The target is a Cof-type HAD-IIB family hydrolase from Lactobacillaceae.

Target sequence: MKKRGAFDLRYRLILSDIDGTLLNSNHQLTDEVKTAIKDYAAAGGTFVLASARPPLAMTALAHQMGLDVPLASLNGAVICQPQHGDLKILSATPWPAGIGSQAYEALAKLALSLNIFSGAHWYVNVVDAWVQQEAAITGFGAETAPMEQMLAEGLPVHKMLCMGEPAVVDRAEAIILAHPEWQLVASRSKRTYLEIVRQGVSKEAALRQLSDLFAIPMTETMALGDGENDLPMLKTAALGVTLANGLPVVLDAIKTVVPDNDHDGAAVAIRKYAMAKA

Starting minibinder sequence: SARELIRRIKQRFQRERNAIMLKMIPLFYQIFDAEDQLERARRAGDGDRERIRELERLLRRLERELERHRRELARVKRRYEREMREARRRARR

Backbone model:
Amino acid sequence: MKKRGAFDLRYRLILSDIDGTLLNSNHQLTDEVKTAIKDYAAAGGTFVLASARPPLAMTALAHQMGLDVPLASLNGAVICQPQHGDLKILSATPWPAGIGSQAYEALAKLALSLNIFSGAHWYVNVVDAWVQQEAAITGFGAETAPMEQMLAEGLPVHKMLCMGEPAVVDRAEAIILAHPEWQLVASRSKRTYLEIVRQGVSKEAALRQLSDLFAIPMTETMALGDGENDLPMLKTAALGVTLANGLPVVLDAIKTVVPDNDHDGAAVAIRKYAMAKA
Amino acid sequence: SARELIRRIKQRFQRERNAIMLKMIPLFYQIFDAEDQLERARRAGDGDRERIRELERLLRRLERELERHRRELARVKRRYEREMREARRRARR
Repeated sequence: MKKRGAFDLRYRLILSDIDGTLLNSNHQLTDEVKTAIKDYAAAGGTFVLASARPPLAMTALAHQMGLDVPLASLNGAVICQPQHGDLKILSATPWPAGIGSQAYEALAKLALSLNIFSGAHWYVNVVDAWVQQEAAITGFGAETAPMEQMLAEGLPVHKMLCMGEPAVVDRAEAIILAHPEWQLVASRSKRTYLEIVRQGVSKEAALRQLSDLFAIPMTETMALGDGENDLPMLKTAALGVTLANGLPVVLDAIKTVVPDNDHDGAAVAIRKYAMAKA
Repeated sequence: SARELIRRIKQRFQRERNAIMLKMIPLFYQIFDAEDQLERARRAGDGDRERIRELERLLRRLERELERHRRELARVKRRYEREMREARRRARR
């Protein structure tokens, strides 16, 4: 076990959101932020990206950013590590057994594009217009599969994405809300999208899981984020850090503020707080 | 064969529906963006009446275009349902 980095760092684990936190307003990772992350890792720190993105999209984005780090994908539903051109699943939080089949049956009655994220896989029955658009945006294609049969046989579901007209998505959301026993949480990233994960999946929960996985106590964790959905993660970390571009509610709640994402705020956070000698 | 006929009817419907939906999806994004801009313009203290009217006109145009596509989609769906009923009736002979 190498001694160097673990004893020289104030916070040995950093969990950070990507958009609005690591990336500037032009959606770029600057050299200053990238170098800060690499210096932190070279000192023995564990830097982890958090995102609602599925594993393959997060892997591609991390590669584009020039980072080789663990990924809390699907907001932590699948925690993974890129490895030798493949992807190692470190932790996964599927929907409760049998619920994928039940929810799929109820939602399939609606005029929606139903998309299953299972581990590193994105499954659909058919590549429809919604799937084509999502594939063009993300750069990845879905796999066609007999989803109803696979769900009946126990396919683990980490996230379902429903795409459709806003009124139909509203009805899908109502169906999920009517079934609290399914233990699912639904959110709208767009009016045409409904994203469904297991209750308890969150960036906050991911931070606790990462603390356990890497054997780094919660007292040595730092979190970076700018949005309202980052607040639980920021409050739970030993040090929550937000940026000057953070939402007002975040700026009011989080005492440690660094420059905005267009002025390398994340690099300041890493160097000033995580890498400062004890 | 009856199975091949049904397969062809389904494939045609899927292609026609997808072509229409590809036109509709950008409209949803444009409508959402225009609605957000309109909400912000209405909340501004001094309100820019010209900007508000421009956004309202844009929304009406986008919504009319979306409705045209919805009607086309409905026509495609009705043809599909008719053709499927006929094909299934023939398959029972």

Every structure and outcome here is a computational prediction, and none has been confirmed by experiment.

The first design makes two mutations in the binder's first helix, Q14R/F28P. Q14 only grazes the target's V126, while F28 rests against the target's W130, E165, P166 and T192. Applied to this binder, Q14R/F28P is predicted to loosen binding, and the model cannot place the variant reliably. Proline removes the aromatic ring and tends to kink a helix, which makes it the likelier cause, although the two mutations are not tested separately. The starting sequence remains the parent, the best design so far and the basis for the next.

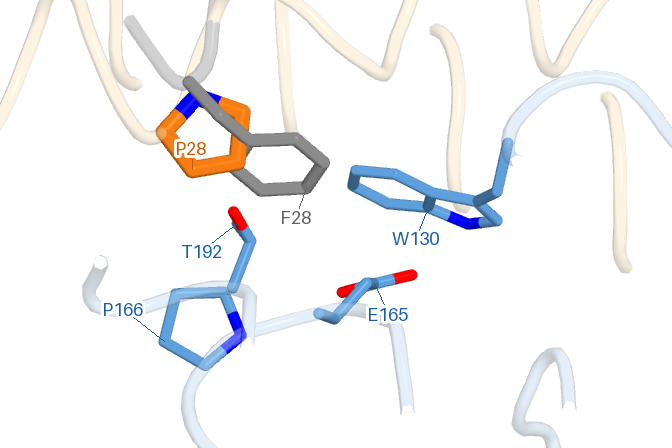
F28P laid onto the parent's pose beside target W130, E165, P166 and T192, with the old side chain in gray, the new one in orange and the target's residues in blue. The close-ups each come from a single predicted structure, whose polar contacts are dashed; a bond that most other predictions lack is treated as absent in the text.

Next comes L22I/F28G, which changes the same phenylalanine along with a leucine that lies against the target's A129. The model expects binding to fall, and again it settles on no dependable pose. Glycine leaves the ring's space empty, and both it and the β-branched isoleucine suit a helix less well than the residues they replace. Either could contribute.

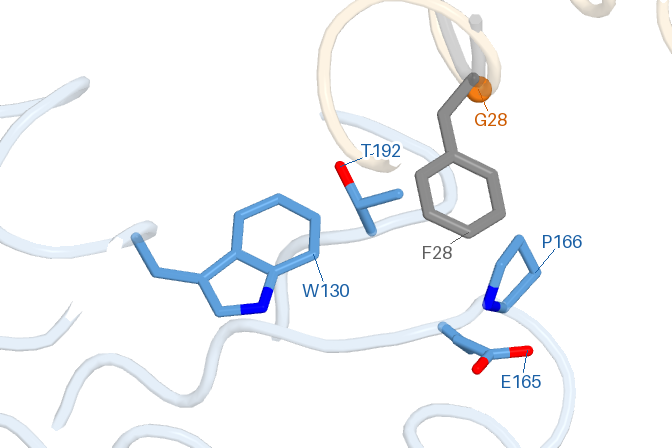
F28G laid onto the parent's pose, with target W130, E165, P166 and T192.

F28H changes only the ring that sits among the target's W130, E165, P166 and T192. In the prediction, this mutation favors binding. H28 gives up W130, stays against P166 and T192, and forms a hydrogen bond to E165. Elsewhere in the binder, M24 gains contact with target E165, N18 leaves target D128, and Y29 moves its hydrogen bond from target Q133 to Y193. Histidine probably suits this site because it keeps a flat ring while offering a polar group to the neighboring carboxylate. F28H is carried forward.

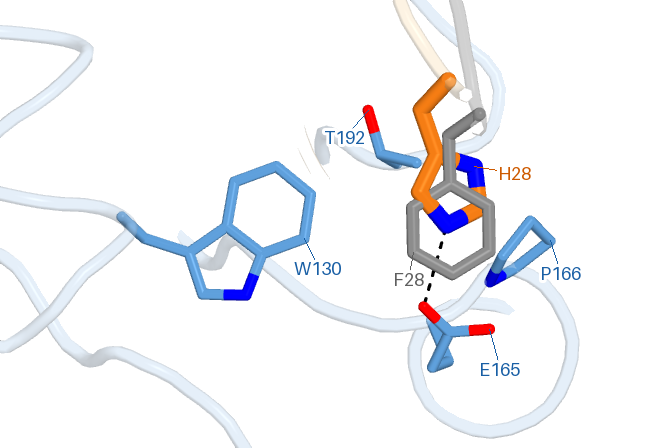
F28H with target W130, E165, P166 and T192.

R17F/I25L pairs a binder arginine that has no lasting contact with the target and an isoleucine nestled against the target's A129, W130 and Q133. With both mutations, the complex is predicted to be much less stable, and no reliable pose emerges. Leucine is as hydrophobic as isoleucine but branches farther from the backbone, so this patch may be sensitive to shape. An effect of the new phenylalanine cannot be excluded.

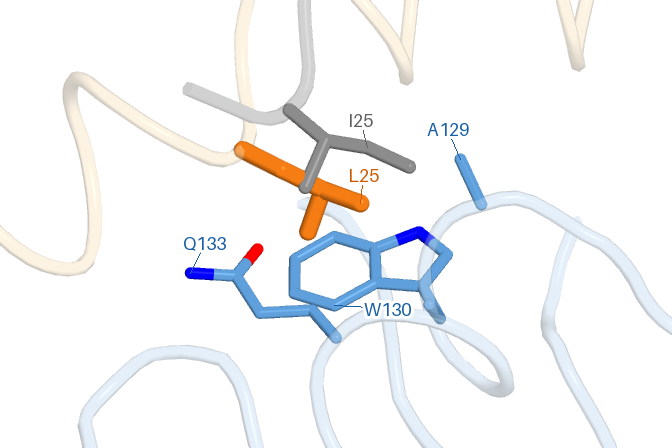
I25L with target A129, W130 and Q133.

F32D replaces a binder phenylalanine that, in the parent, leans on the target's K190. Predicted affinity for this variant goes up sharply. D32 only brushes target K190, R191 and T192, and the binder loses the contacts of M24 with target E165 and of Y29 with target Q133. Direct contacts therefore do not explain the gain. A plausible reason is electrostatic, since a negative side chain now faces a loop carrying two positive ones. F32D joins F28H in the parent.

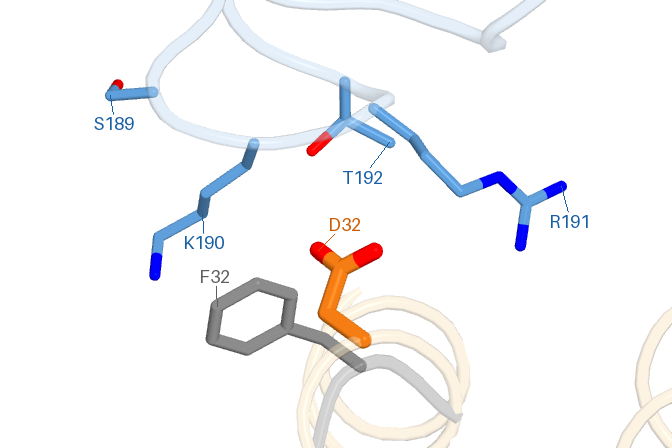
F32D with target S189, K190, R191 and T192.

R40Y lies farther along the first helix, where the arginine makes no sustained contact with the target. It yields a binder predicted to be about equivalent to the parent. The tyrosine does not engage the target either, which probably explains the indifference, and the mutation is not kept.

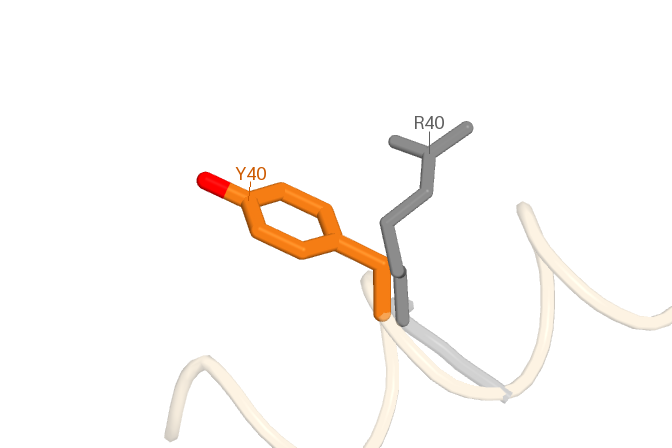
R40Y, with no target residue near enough to be drawn.

I25E changes the binder isoleucine that meets the target's A129, W130 and Q133, this time on its own. The model expects binding to fall steeply and cannot dock the variant with any certainty. A carboxylate pressed against an alanine and a tryptophan would shed water without gaining a charged partner, so the position appears to need a nonpolar side chain.

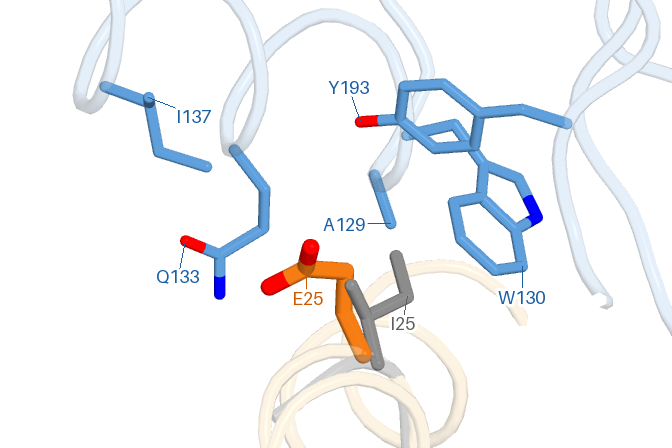
I25E laid onto the parent's pose, with target A129, W130, Q133, I137 and Y193.

N18H replaces a binder asparagine that touches the target's A129 and hydrogen-bonds to its backbone. Its predicted influence on binding is roughly neutral. H18 lies against target D128 and A129 and hydrogen-bonds to Q132 instead. One polar interaction seems to stand in for another, and the parent keeps N18.

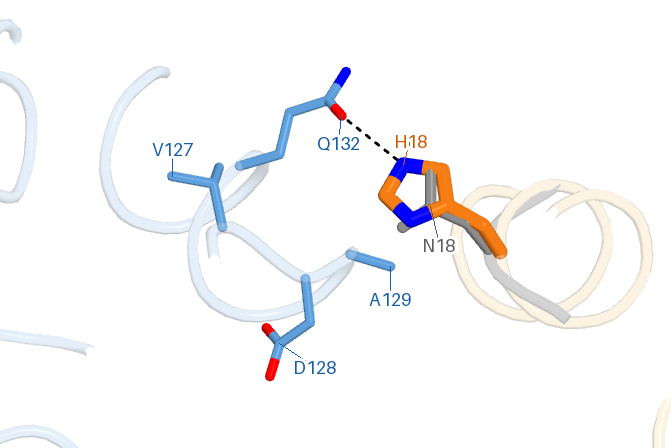
N18H with target V127, D128, A129 and Q132.

M21S shortens a binder side chain that rests on the target's W130. Assuming the binder acquires it, the complex should be about as stable as before, according to the model. S21 makes only glancing contact with target A129. The methionine's contact with the tryptophan thus appears dispensable, but removing it offers no advantage, and M21 stays.

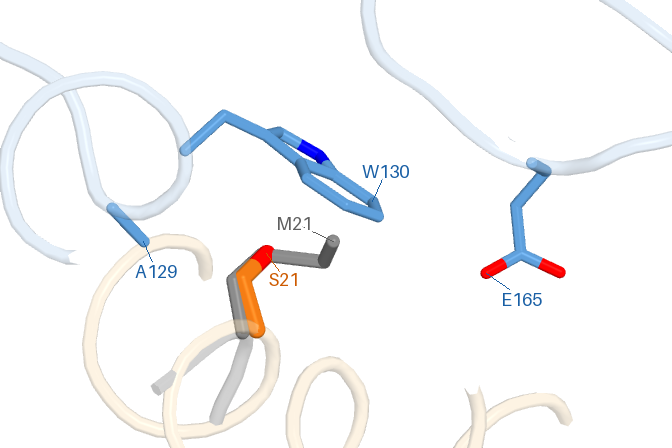
M21S with target A129, W130 and E165.

N18Y returns to the binder asparagine that bonds to the backbone of the target's A129. Predicted affinity goes down sharply. Y18 lies against target D128 and A129, as histidine did, but forms no hydrogen bond. Asparagine and histidine each find a polar partner here, so the larger tyrosine may be too long to do the same, or too bulky to let the helix sit comfortably.

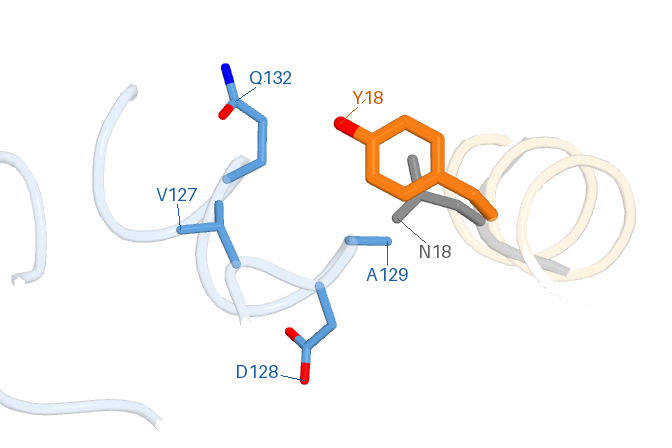
N18Y with target V127, D128, A129 and Q132.

Y29V/I31Y alters two nearby binder residues. Y29 contacts the target's I137 and K190 and hydrogen-bonds to its Y193, whereas I31 just reaches its R191. The pair yields a binder that the model rates about level with the parent. V29 retains only a faint contact with target Q133, while Y31 settles against R191. A gain at one position may offset a loss at the other, or both may matter little. Neither mutation is kept.

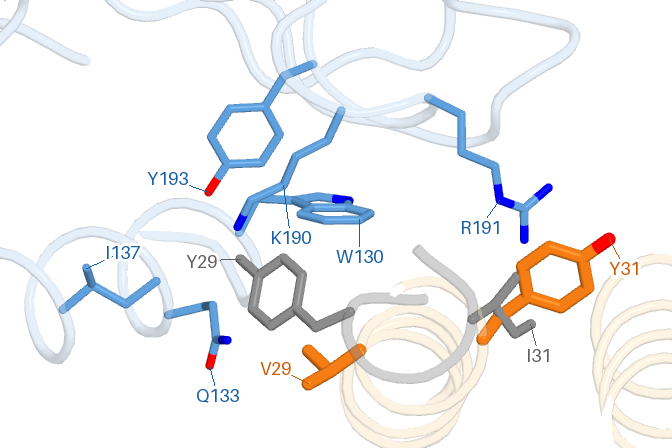
Y29V/I31Y with target W130, Q133, I137, K190, R191 and Y193.

H28V replaces the binder histidine that hydrogen-bonds to the target's E165 and rests on its P166 and T192. Binding is expected to fall a long way, and the model finds no convincing placement. Valine is short, β-branched and unable to form a side-chain hydrogen bond. Since phenylalanine supports a defined pose without that bond, the loss of a ring that reaches P166 and T192 is probably an important part of the cost.

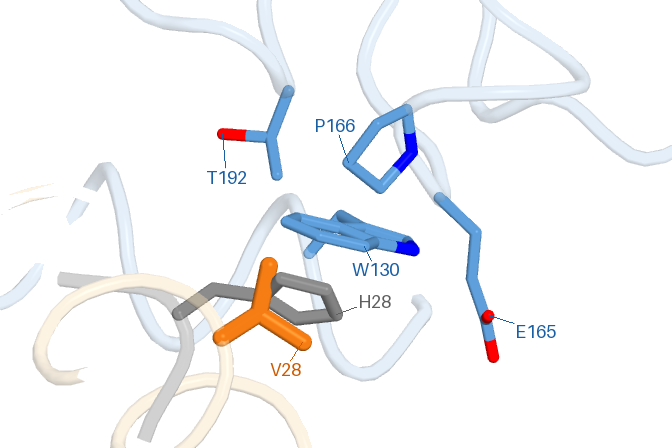
H28V with target W130, E165, P166 and T192.

L22A trims a binder leucine lying against the target's A129 and Q133. It has an essentially neutral influence on computed binding. A22 hardly reaches A129, but the binder's N18 picks up target D128 and its Y29 picks up target Q133. These adjustments, and alanine's preference for helices, may make up for the lost bulk. The parent is unchanged.

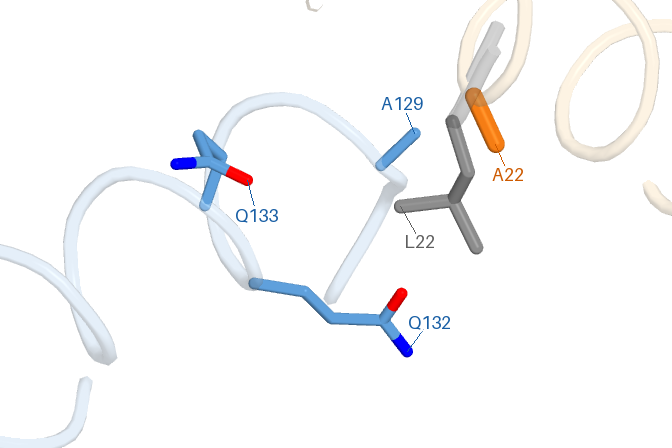
L22A with target A129, Q132 and Q133.

L22F/I25S changes that leucine together with the binder isoleucine one turn away, which contacts the target's A129, W130 and Q133. The modelled complex becomes far less stable, with no trustworthy pose. A small polar serine at position 25 would leave the hydrophobic contact unfilled, consistent with the result for I25E. Phenylalanine might also crowd position 22, so the loss cannot be assigned to either mutation alone.

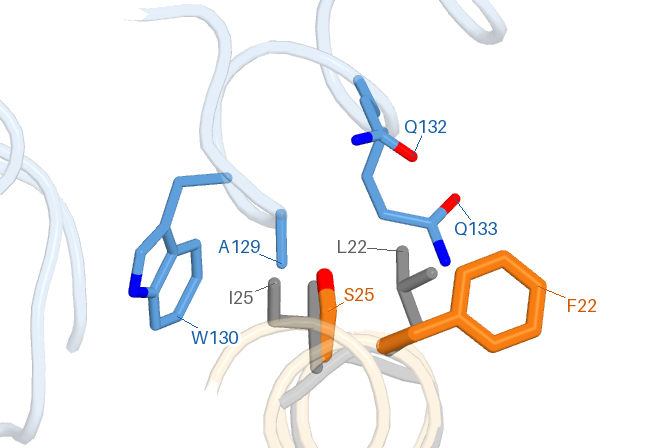
L22F/I25S laid onto the parent's pose, with target A129, W130, Q132 and Q133.

In M24Y/E39L, the binder's methionine only skims the target's E165, and its glutamate has no persistent partner on the target. Predicted affinity goes up. Y24 lies against E165 and hydrogen-bonds to it, while the binder's H28 loses its own bond to that residue. The binder's M21 gains target A129, and its D32 now contacts target K190 and hydrogen-bonds to the backbone of R191. L39 stays clear of the target. Tyrosine, with both a broad ring and a hydroxyl for the glutamate, is the likelier source of the gain, but it is not tested alone. Both mutations enter the parent.

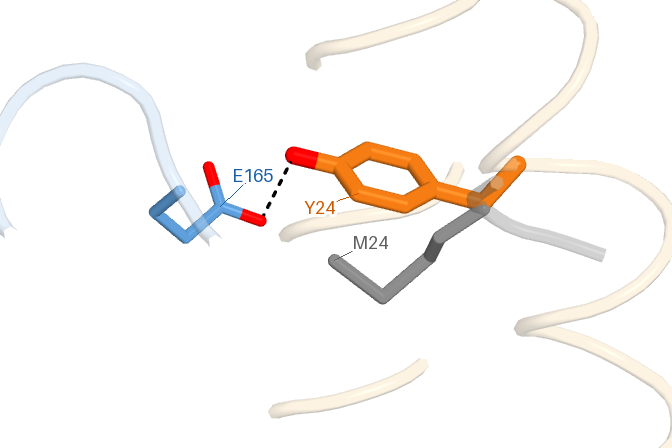
M24Y with target E165.

K77Y is in the binder's second helix, at a lysine with no regular contact with the target. It yields a looser binder in the prediction. Y77 does not engage the target either, so the contacts leave this result unexplained. The parent keeps its lysine.

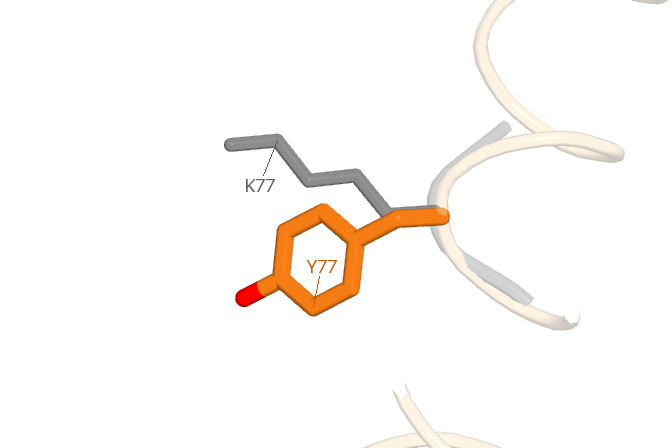
K77Y, with no target residue within drawing range.

R89A removes an arginine near the end of the binder's second helix, also without a lasting target contact. The model expects binding to hold. A89 is likewise away from the interface, which fits the lack of effect, and the mutation is not adopted.

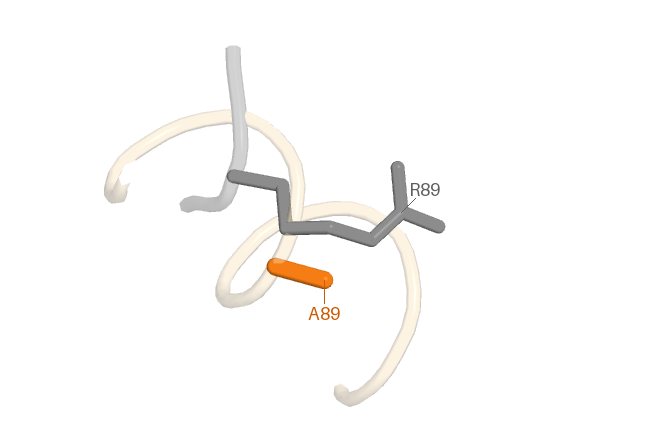
R89A, with no target residue close enough to show.

The best design overall carries M24Y/F28H/F32D/E39L. It has a confidently modelled interface and is predicted to bind much better than the starting sequence.

Final sequence: SARELIRRIKQRFQRERNAIMLKYIPLHYQIDDAEDQLLRARRAGDGDRERIRELERLLRRLERELERHRRELARVKRRYEREMREARRRARR

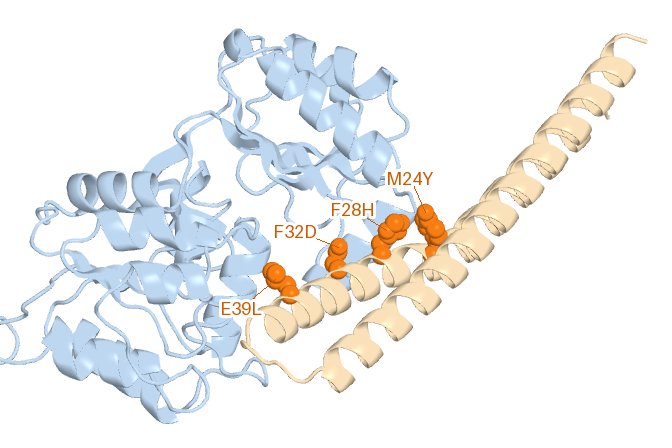
The whole final complex, with the target in pale blue, the binder in pale orange and the side chains that differ from the start as orange spheres.

Against this target, the predictions favor an interface carried by the binder's first helix, with positions 25 and 28 at its center. Position 25 does best with isoleucine against the target's A129, W130 and Q133, and every design that replaces it fares much worse. Position 28 favors a flat ring against target P166 and T192, with histidine preferred to phenylalanine. At position 32, aspartate is strongly preferred to phenylalanine beside the target's basic K190 and R191. A hydrogen-bond donor for target E165 also appears useful, supplied first by binder H28 and then by Y24. In the final model, the second helix adds salt bridges from binder E63 to target R191 and from binder R70 to target E165, although neither is tested by mutation.

Around this core, the predictions favor a modestly sized polar residue such as asparagine or histidine at binder position 18. Positions 21 and 22 tolerate smaller side chains, and Y29 can be given up, at least when I31Y accompanies the change. They argue against glutamate at 25, valine at 28 and tyrosine at 18 or 77. Serine or leucine at 25 and proline or glycine at 28 also look unfavorable, though each is seen only alongside a second mutation.